# Designing a nanobody against a TIGR00725 family protein

The target is a TIGR00725 family protein from Prolixibacter.

Target sequence: MKTIIGIMGPGESAGKEVCAFAEATGAALAKAGYVVLSGGRAEGVMQAAMKGAAKAGGLTVGILPGSDKKGMSEYVEIPVFTGIGHARNAVNVLSSEVVVAIGLGPGTSSEVSMAIKMKKPVILACMDEPDVQFFSRLGEVVAAGTPEDIVTFIRYKCNQNAHI

Starting nanobody, numbered sequentially rather than by an antibody scheme: QVQLVESGGGLVQAGDSLRLSCAASGRGGIIIAVGWFRQAPGKERERVASINLLNGSTDYADSVKGRFTISRDNAKRTLYLQMNTLKPEDTAVYYCAARDVRENRYWGQGTQVTVSS

Predicted complex (target, then binder):
Amino acid sequence: MKTIIGIMGPGESAGKEVCAFAEATGAALAKAGYVVLSGGRAEGVMQAAMKGAAKAGGLTVGILPGSDKKGMSEYVEIPVFTGIGHARNAVNVLSSEVVVAIGLGPGTSSEVSMAIKMKKPVILACMDEPDVQFFSRLGEVVAAGTPEDIVTFIRYKCNQNAHI
Amino acid sequence: QVQLVESGGGLVQAGDSLRLSCAASGRGGIIIAVGWFRQAPGKERERVASINLLNGSTDYADSVKGRFTISRDNAKRTLYLQMNTLKPEDTAVYYCAARDVRENRYWGQGTQVTVSS
Repeated sequence: MKTIIGIMGPGESAGKEVCAFAEATGAALAKAGYVVLSGGRAEGVMQAAMKGAAKAGGLTVGILPGSDKKGMSEYVEIPVFTGIGHARNAVNVLSSEVVVAIGLGPGTSSEVSMAIKMKKPVILACMDEPDVQFFSRLGEVVAAGTPEDIVTFIRYKCNQNAHI
Repeated sequence: QVQLVESGGGLVQAGDSLRLSCAASGRGGIIIAVGWFRQAPGKERERVASINLLNGSTDYADSVKGRFTISRDNAKRTLYLQMNTLKPEDTAVYYCAARDVRENRYWGQGTQVTVSS
């Protein structure tokens, strides 16, 4: 069974640096053999992550809010049409073995909070320190500065082998 | 770089309790393991207690099992060691340690714990 890593992040409001980080992360996860999952829309972090993963030869899954391909990223290989709008964010979290949030917006904040509640491992990137501290008060999260650290941490989570 | 600062050491009598704290600051890779070590005069540094941050499991040296408890507060970036029923052989400098995903290891400066009879 393949490991699914969910990448969450802002859509149209995502800045250039956030999108670049998301693209590099999608590529790194794909190269490491992970399935990369997102909300599947052709905007912001969703588009960037799907592009990076697809160009690196990875399997991409998009969990779409609607019932058809309207607004879907061209880099989604496996679309899942939910028809439940914003509520599909719960499906994103539930389907992810690890949730990687890159940047922050209202939808991303809801997904991080759900992941914490559901006891999913959460990696935060491209967030300022007050936001990281806020989520840290809610539960177990880690902050990552590079796509490479994200991949390495996920490998550690799979092995559960960390000696002091 | 991650910086670790211990506090809470001191001079106590056998049977007393102490709580050590270790505050983390600065930046580094993702921390995956934390723990406490100690070094008595003329001896090598030994592991006292540790937490695997990937799954939350704890591990203790045989000499401290049942007496010492390691814990942490992720939001405050603080590691604790509750030391109960202290014995003279617990006298040592106690060090906080952390390891990150890139295999960097960080040490605090140490805090002295002295247990008199």

Nothing here is measured in a lab: every structure and outcome is a computed prediction.

## Gly35Asp

Q: Is the Gly35Asp variant predicted to hold the target as well as the starting design?

A: No, far less well. In CDR1, Gly35 only grazes target Ile164, and the variant cannot be placed reliably on the target. A larger, charged side chain may be unwelcome near that hydrophobic residue.

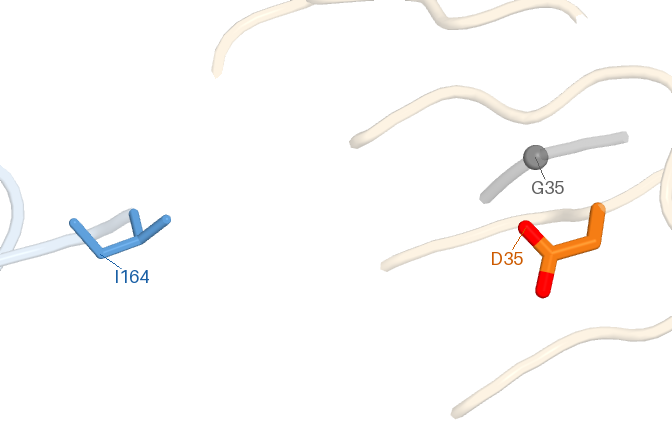
Gly35Asp beside target Ile164, with the old residue gray, the new one orange and the target blue. Dashes in these pictures mark polar contacts in a single prediction; the text counts only contacts that most of the models share.

## Gly35Asn + Ala97Pro

Q: What happens to predicted affinity with Gly35Asn + Ala97Pro?

A: It falls sharply. Gly35 lies near target Ile164, and Ala97 in CDR3 rests against it. No convincing binding arrangement emerges afterward. Crowding or backbone strain could be responsible, but neither mutation is isolated.

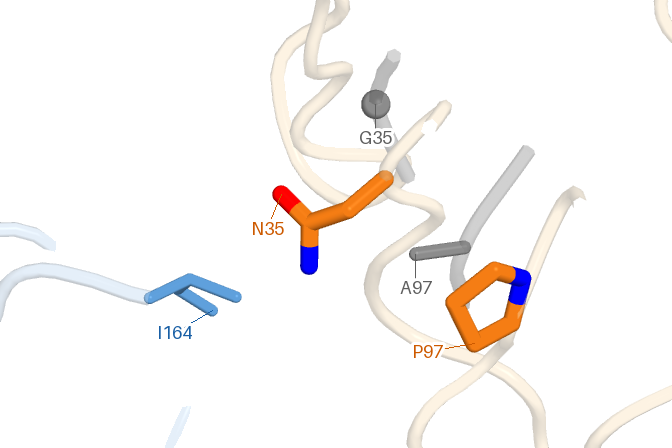
Gly35Asn + Ala97Pro beside target Ile164.

## Asn52Ser + Leu54Ile

Q: Would Asn52Ser + Leu54Ile be a gain or a loss for predicted binding?

A: A gain, and it becomes the running best. In CDR2, position 52 gives up a hydrogen bond to the target's Gln160 backbone. Position 54 keeps target Phe153, Tyr156 and Lys157 but leaves Gln160 and Ala162, while binder Asn74 reaches target Glu140. These contacts do not readily explain the improvement.

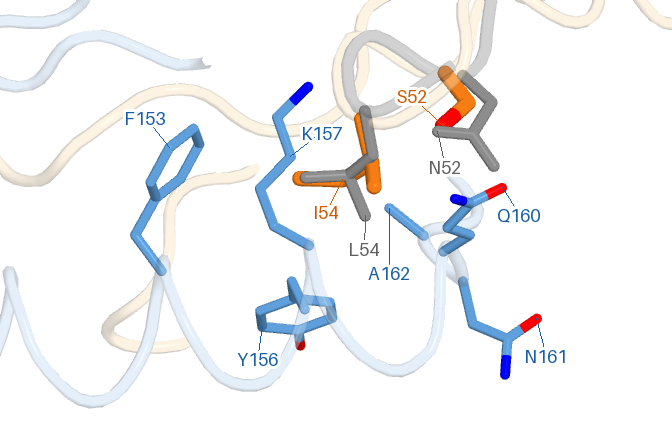
Asn52Ser + Leu54Ile among target Phe153, Tyr156, Lys157, Gln160 and Ala162.

## Ile30Leu

Q: Would Ile30Leu likely compromise the binder's modelled hold?

A: Yes, severely. Both CDR1 side chains meet target Val142, Ala144 and Phe153, but position 30 and binder Arg102 stop packing against target Asp149. Leucine is just as large and similarly hydrophobic, so the patch may prefer isoleucine's shape.

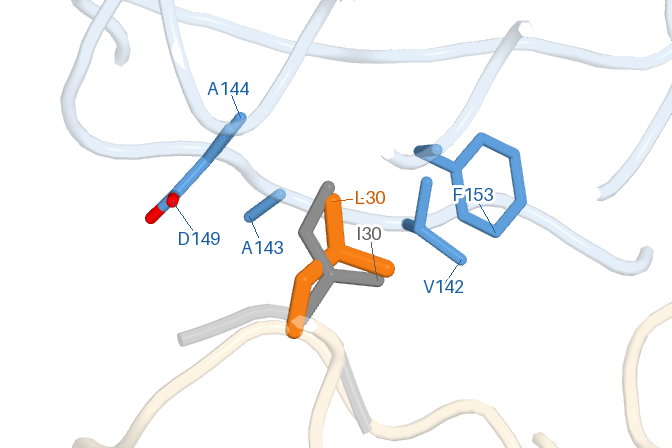
Ile30Leu beside target Val142, Ala144, Asp149 and Phe153.

## Ile30Thr + Arg102Lys

Q: Does Ile30Thr + Arg102Lys leave predicted binding unchanged?

A: No, it drops steeply, with no trustworthy placement of the binder. Threonine brings a hydroxyl to Ile30's hydrophobic patch. Lysine keeps the charge of Arg102 in CDR3 but lacks the guanidinium group that salt-bridges target Asp149. Either could contribute.

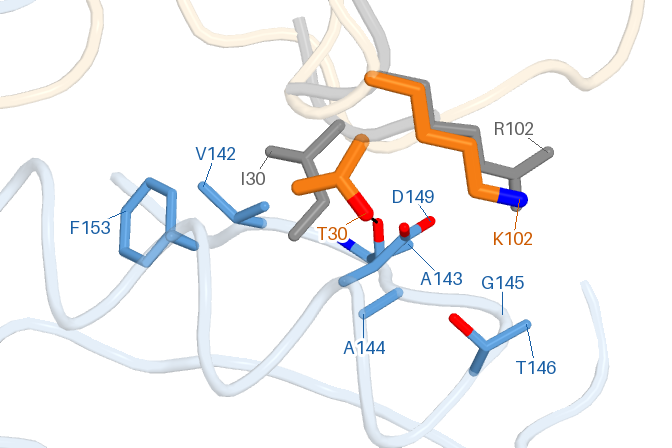
Ile30Thr + Arg102Lys near target Val142, Ala144, Thr146, Asp149 and Phe153.

## Ser52Gly + Arg105Leu

Q: Is the Ser52Gly + Arg105Leu variant expected to hold on as well as the running best?

A: No, much less well. Position 52 still just brushes target Ala162. Position 105 in CDR3 trades a hydrogen bond to the target's Ile164 backbone for packing, while binder Ser50 leaves target Ile164 and binder Asn74 leaves target Glu140. This variant alone cannot apportion the loss.

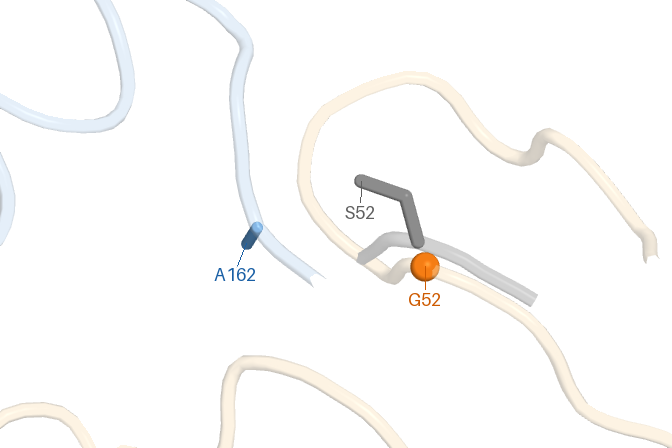
Ser52Gly beside target Ala162.

## Gly29Pro

Q: What happens to computed affinity when Gly29Pro is introduced?

A: It rises, and Pro29 joins the running best. This CDR1 position only skims target Asp149 before and after, and neighbouring Ile30 loses its contact there. With no new contact to credit, proline may help by restricting a flexible loop.

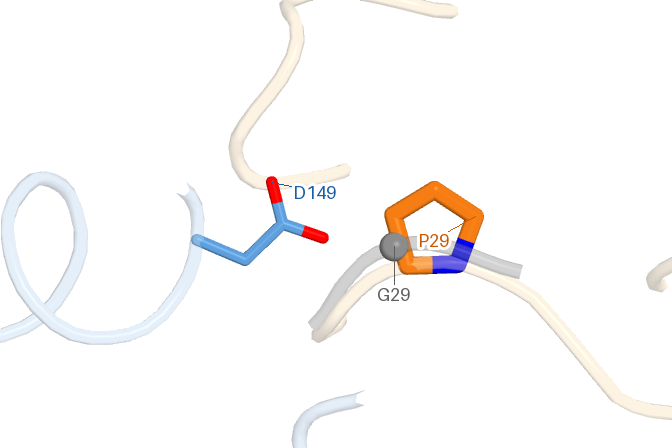
Gly29Pro beside target Asp149.

## Pro29Gly + Arg99Phe

Q: Would Pro29Gly + Arg99Phe be a gain or a loss for modelled binding?

A: A large loss. Arg99 in CDR3 hydrogen-bonds to target Tyr156 and the His163 backbone, whereas Phe99 finds no lasting partner. Framework Phe37 and Arg47 also lose target Ile164. Undoing the favourable proline probably contributes, so phenylalanine's share is uncertain.

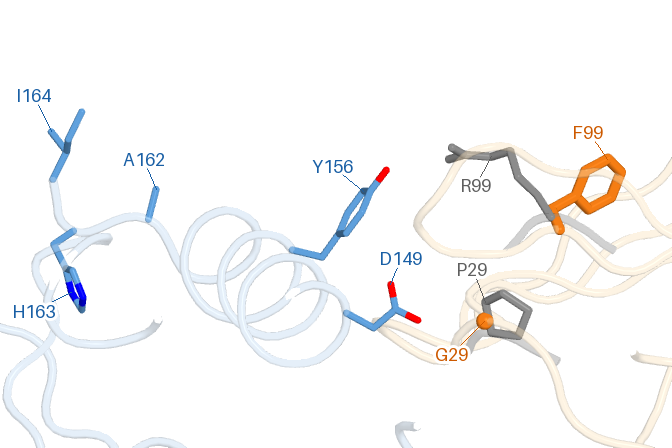
Pro29Gly + Arg99Phe with target Asp149, Tyr156, His163 and Ile164.

## Ile54Leu + Arg99Leu

Q: Would Ile54Leu + Arg99Leu likely compromise the predicted hold?

A: Yes, it weakens. Leu54 retains isoleucine's partners, while Leu99 exchanges arginine's hydrogen bonds for packing against target Ile164, which binder Arg47 and Ser50 no longer reach. Either that exchange or the altered shape at 54 could matter.

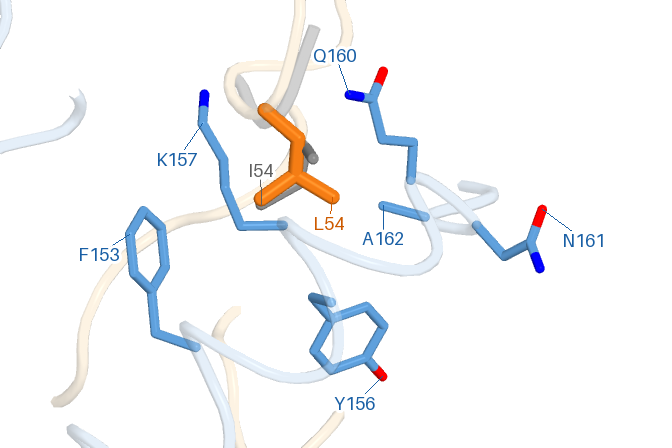
Ile54Leu among target Phe153, Tyr156, Lys157, Gln160 and Ala162.

## Asn55Arg

Q: Does Asn55Arg leave computed binding unchanged?

A: Yes, roughly, and it is not kept. Asn55 in CDR2 hydrogen-bonds to the target's Gln160 backbone. Arginine also bonds to the Tyr156 and Lys157 backbones and lies against Asn161. The cost of immobilising a long side chain may cancel these additions.

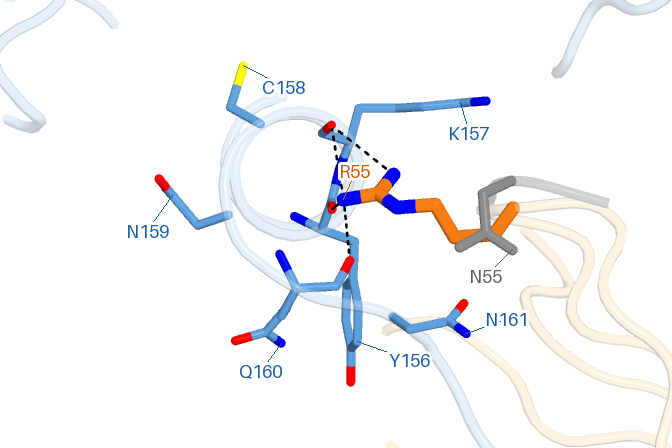
Asn55Arg near target Tyr156, Lys157, Gln160 and Asn161.

## Ala98Leu + Arg99Val

Q: Is the Ala98Leu + Arg99Val variant predicted to hold on as well as before?

A: Yes, about as well, though the running best stays. In CDR3, position 98 remains at the fringe of target Ile164, and Val99 leans on that residue instead of making arginine's hydrogen bonds. Those bonds therefore seem dispensable, at least alongside Leu98.

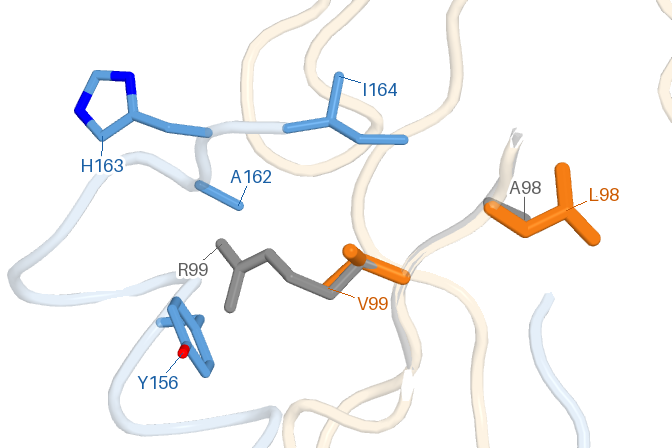
Ala98Leu + Arg99Val with target Tyr156, Ala162, His163 and Ile164.

## Ser52Gly

Q: What happens to predicted affinity with Ser52Gly alone?

A: It falls sharply. In the current running best, Ser52 hydrogen-bonds to target Asn161 and the Ala162 backbone, whereas glycine merely grazes Ala162. Losing the hydroxyl or loosening CDR2 could explain this, and perhaps the earlier loss with Arg105Leu.

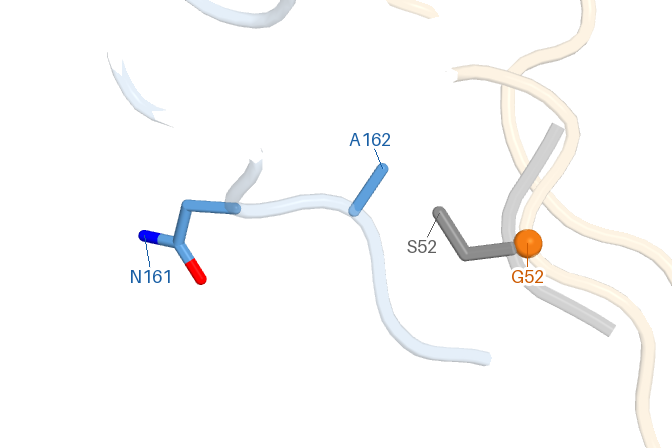
Ser52Gly beside target Asn161 and Ala162.

## Val34Ala + Gly56Tyr

Q: Would Val34Ala + Gly56Tyr be a gain or a loss for expected binding?

A: A gain, and both are carried forward. Position 34 in CDR1 stays in marginal contact with target Ile164. In CDR2, Tyr56 rests against target Glu140, where glycine has no regular partner, and binder Asn55 settles against target Gln160 and Asn161. The added packing plausibly helps, though neither mutation is isolated.

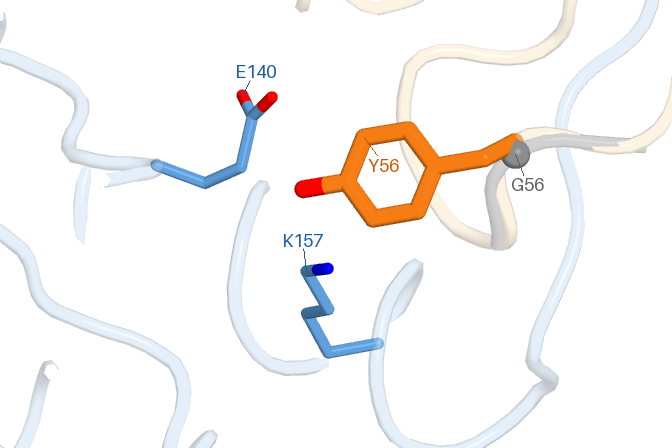
Gly56Tyr near target Glu140 and Lys157.

## Ile54Tyr + Arg105Lys

Q: Would Ile54Tyr + Arg105Lys likely compromise the modelled hold?

A: Yes, greatly. Tyr54 keeps isoleucine's partners and adds hydrogen bonds to the target backbone from Gln160 to Ala162. However, binder Ser52 loses its bond to target Asn161, and binder Asn55 its bond to target Gln160. Lys105 lacks arginine's faint contact with target Ile164. The bulky ring may disturb its neighbours, but lysine could share the blame.

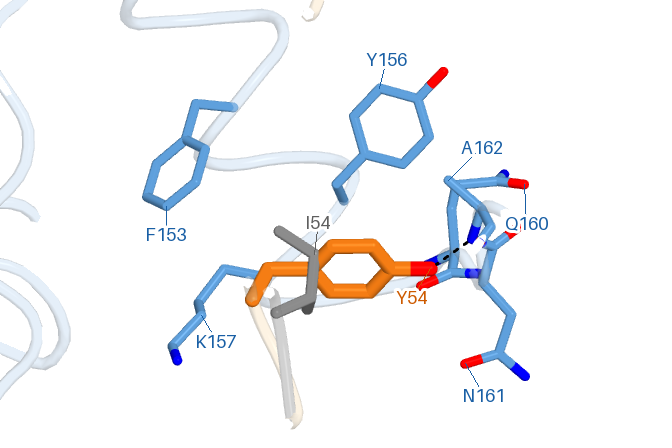
Ile54Tyr among target Phe153, Tyr156, Lys157, Gln160, Asn161 and Ala162.

## Ile54Leu

Q: Does Ile54Leu alone leave predicted binding unchanged?

A: No, it goes down. Leucine keeps target Phe153, Tyr156, Lys157 and Ala162 but leaves Gln160 and Asn161, and binder Ser52 and Asn55 lose their hydrogen bonds. Isoleucine's branching close to the backbone may position this loop better.

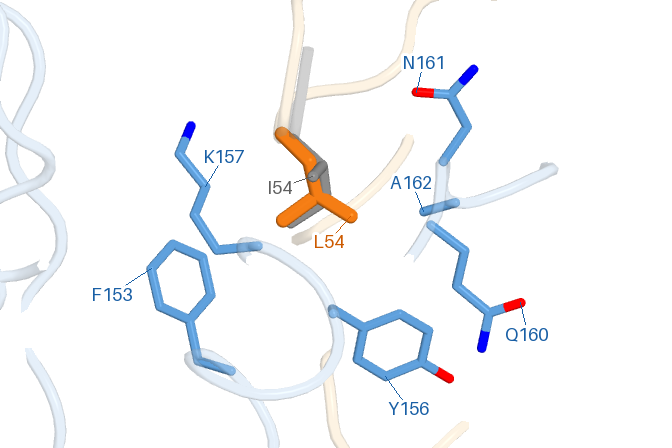
Ile54Leu among target Phe153, Tyr156, Lys157, Gln160, Asn161 and Ala162.

## Ala34Leu + Tyr56Arg

Q: Is the Ala34Leu + Tyr56Arg variant expected to hold the target as well as before?

A: No, less well. Arg56 keeps the contact with target Glu140 and adds a salt bridge, but binder Ile54 and Asn55 stop packing against target Asn161. Leu34 still scarcely meets target Ile164. Its bulk may shift the loops, or the salt bridge may not compensate for tyrosine's ring.

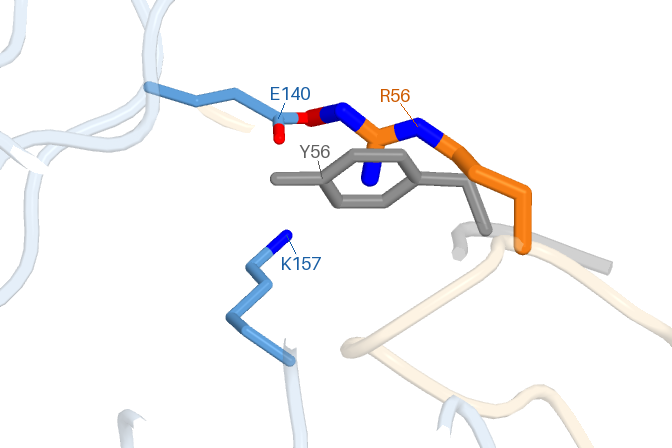
Tyr56Arg near target Glu140 and Lys157.

## Gly29Pro + Val34Ala + Asn52Ser + Leu54Ile + Gly56Tyr

The overall best design carries these mutations. It is predicted to bind far better than the starting nanobody, with a confidently modelled interface.

Final sequence: QVQLVESGGGLVQAGDSLRLSCAASGRGPIIIAAGWFRQAPGKERERVASISLINYSTDYADSVKGRFTISRDNAKRTLYLQMNTLKPEDTAVYYCAARDVRENRYWGQGTQVTVSS

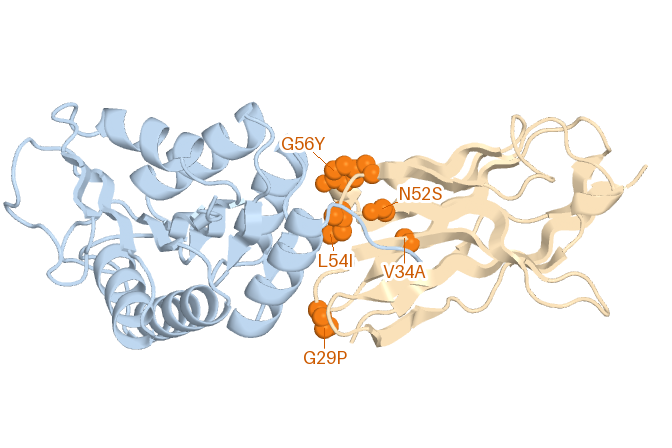
The final complex, with the target pale blue, the binder pale orange and side chains that differ from the start as orange spheres.

## What this target wants from a binder

In CDR1, the predictions favor isoleucine at 30 against target Val142, Ala144 and Phe153, preceded by proline at 29. In CDR2, they favor small, polar Ser52 beside target Asn161 and Ala162, and branched, hydrophobic Ile54 against target Phe153, Tyr156 and Lys157. Aromatic Tyr56 at target Glu140 is favored together with small Ala34.

In CDR3, the best design retains hydrophobic Val101 against the target helix and Arg102 salt-bridged to target Asp149, though neither is tested alone. Arg99 bonds to target Tyr156 and His163, but valine paired with Leu98 serves about equally.

The predictions argue against larger polar residues at binder position 35 near target Ile164, glycine at 52, and leucine at 30 or 54. They appear to favor precise shape over simply adding hydrogen bonds or salt bridges.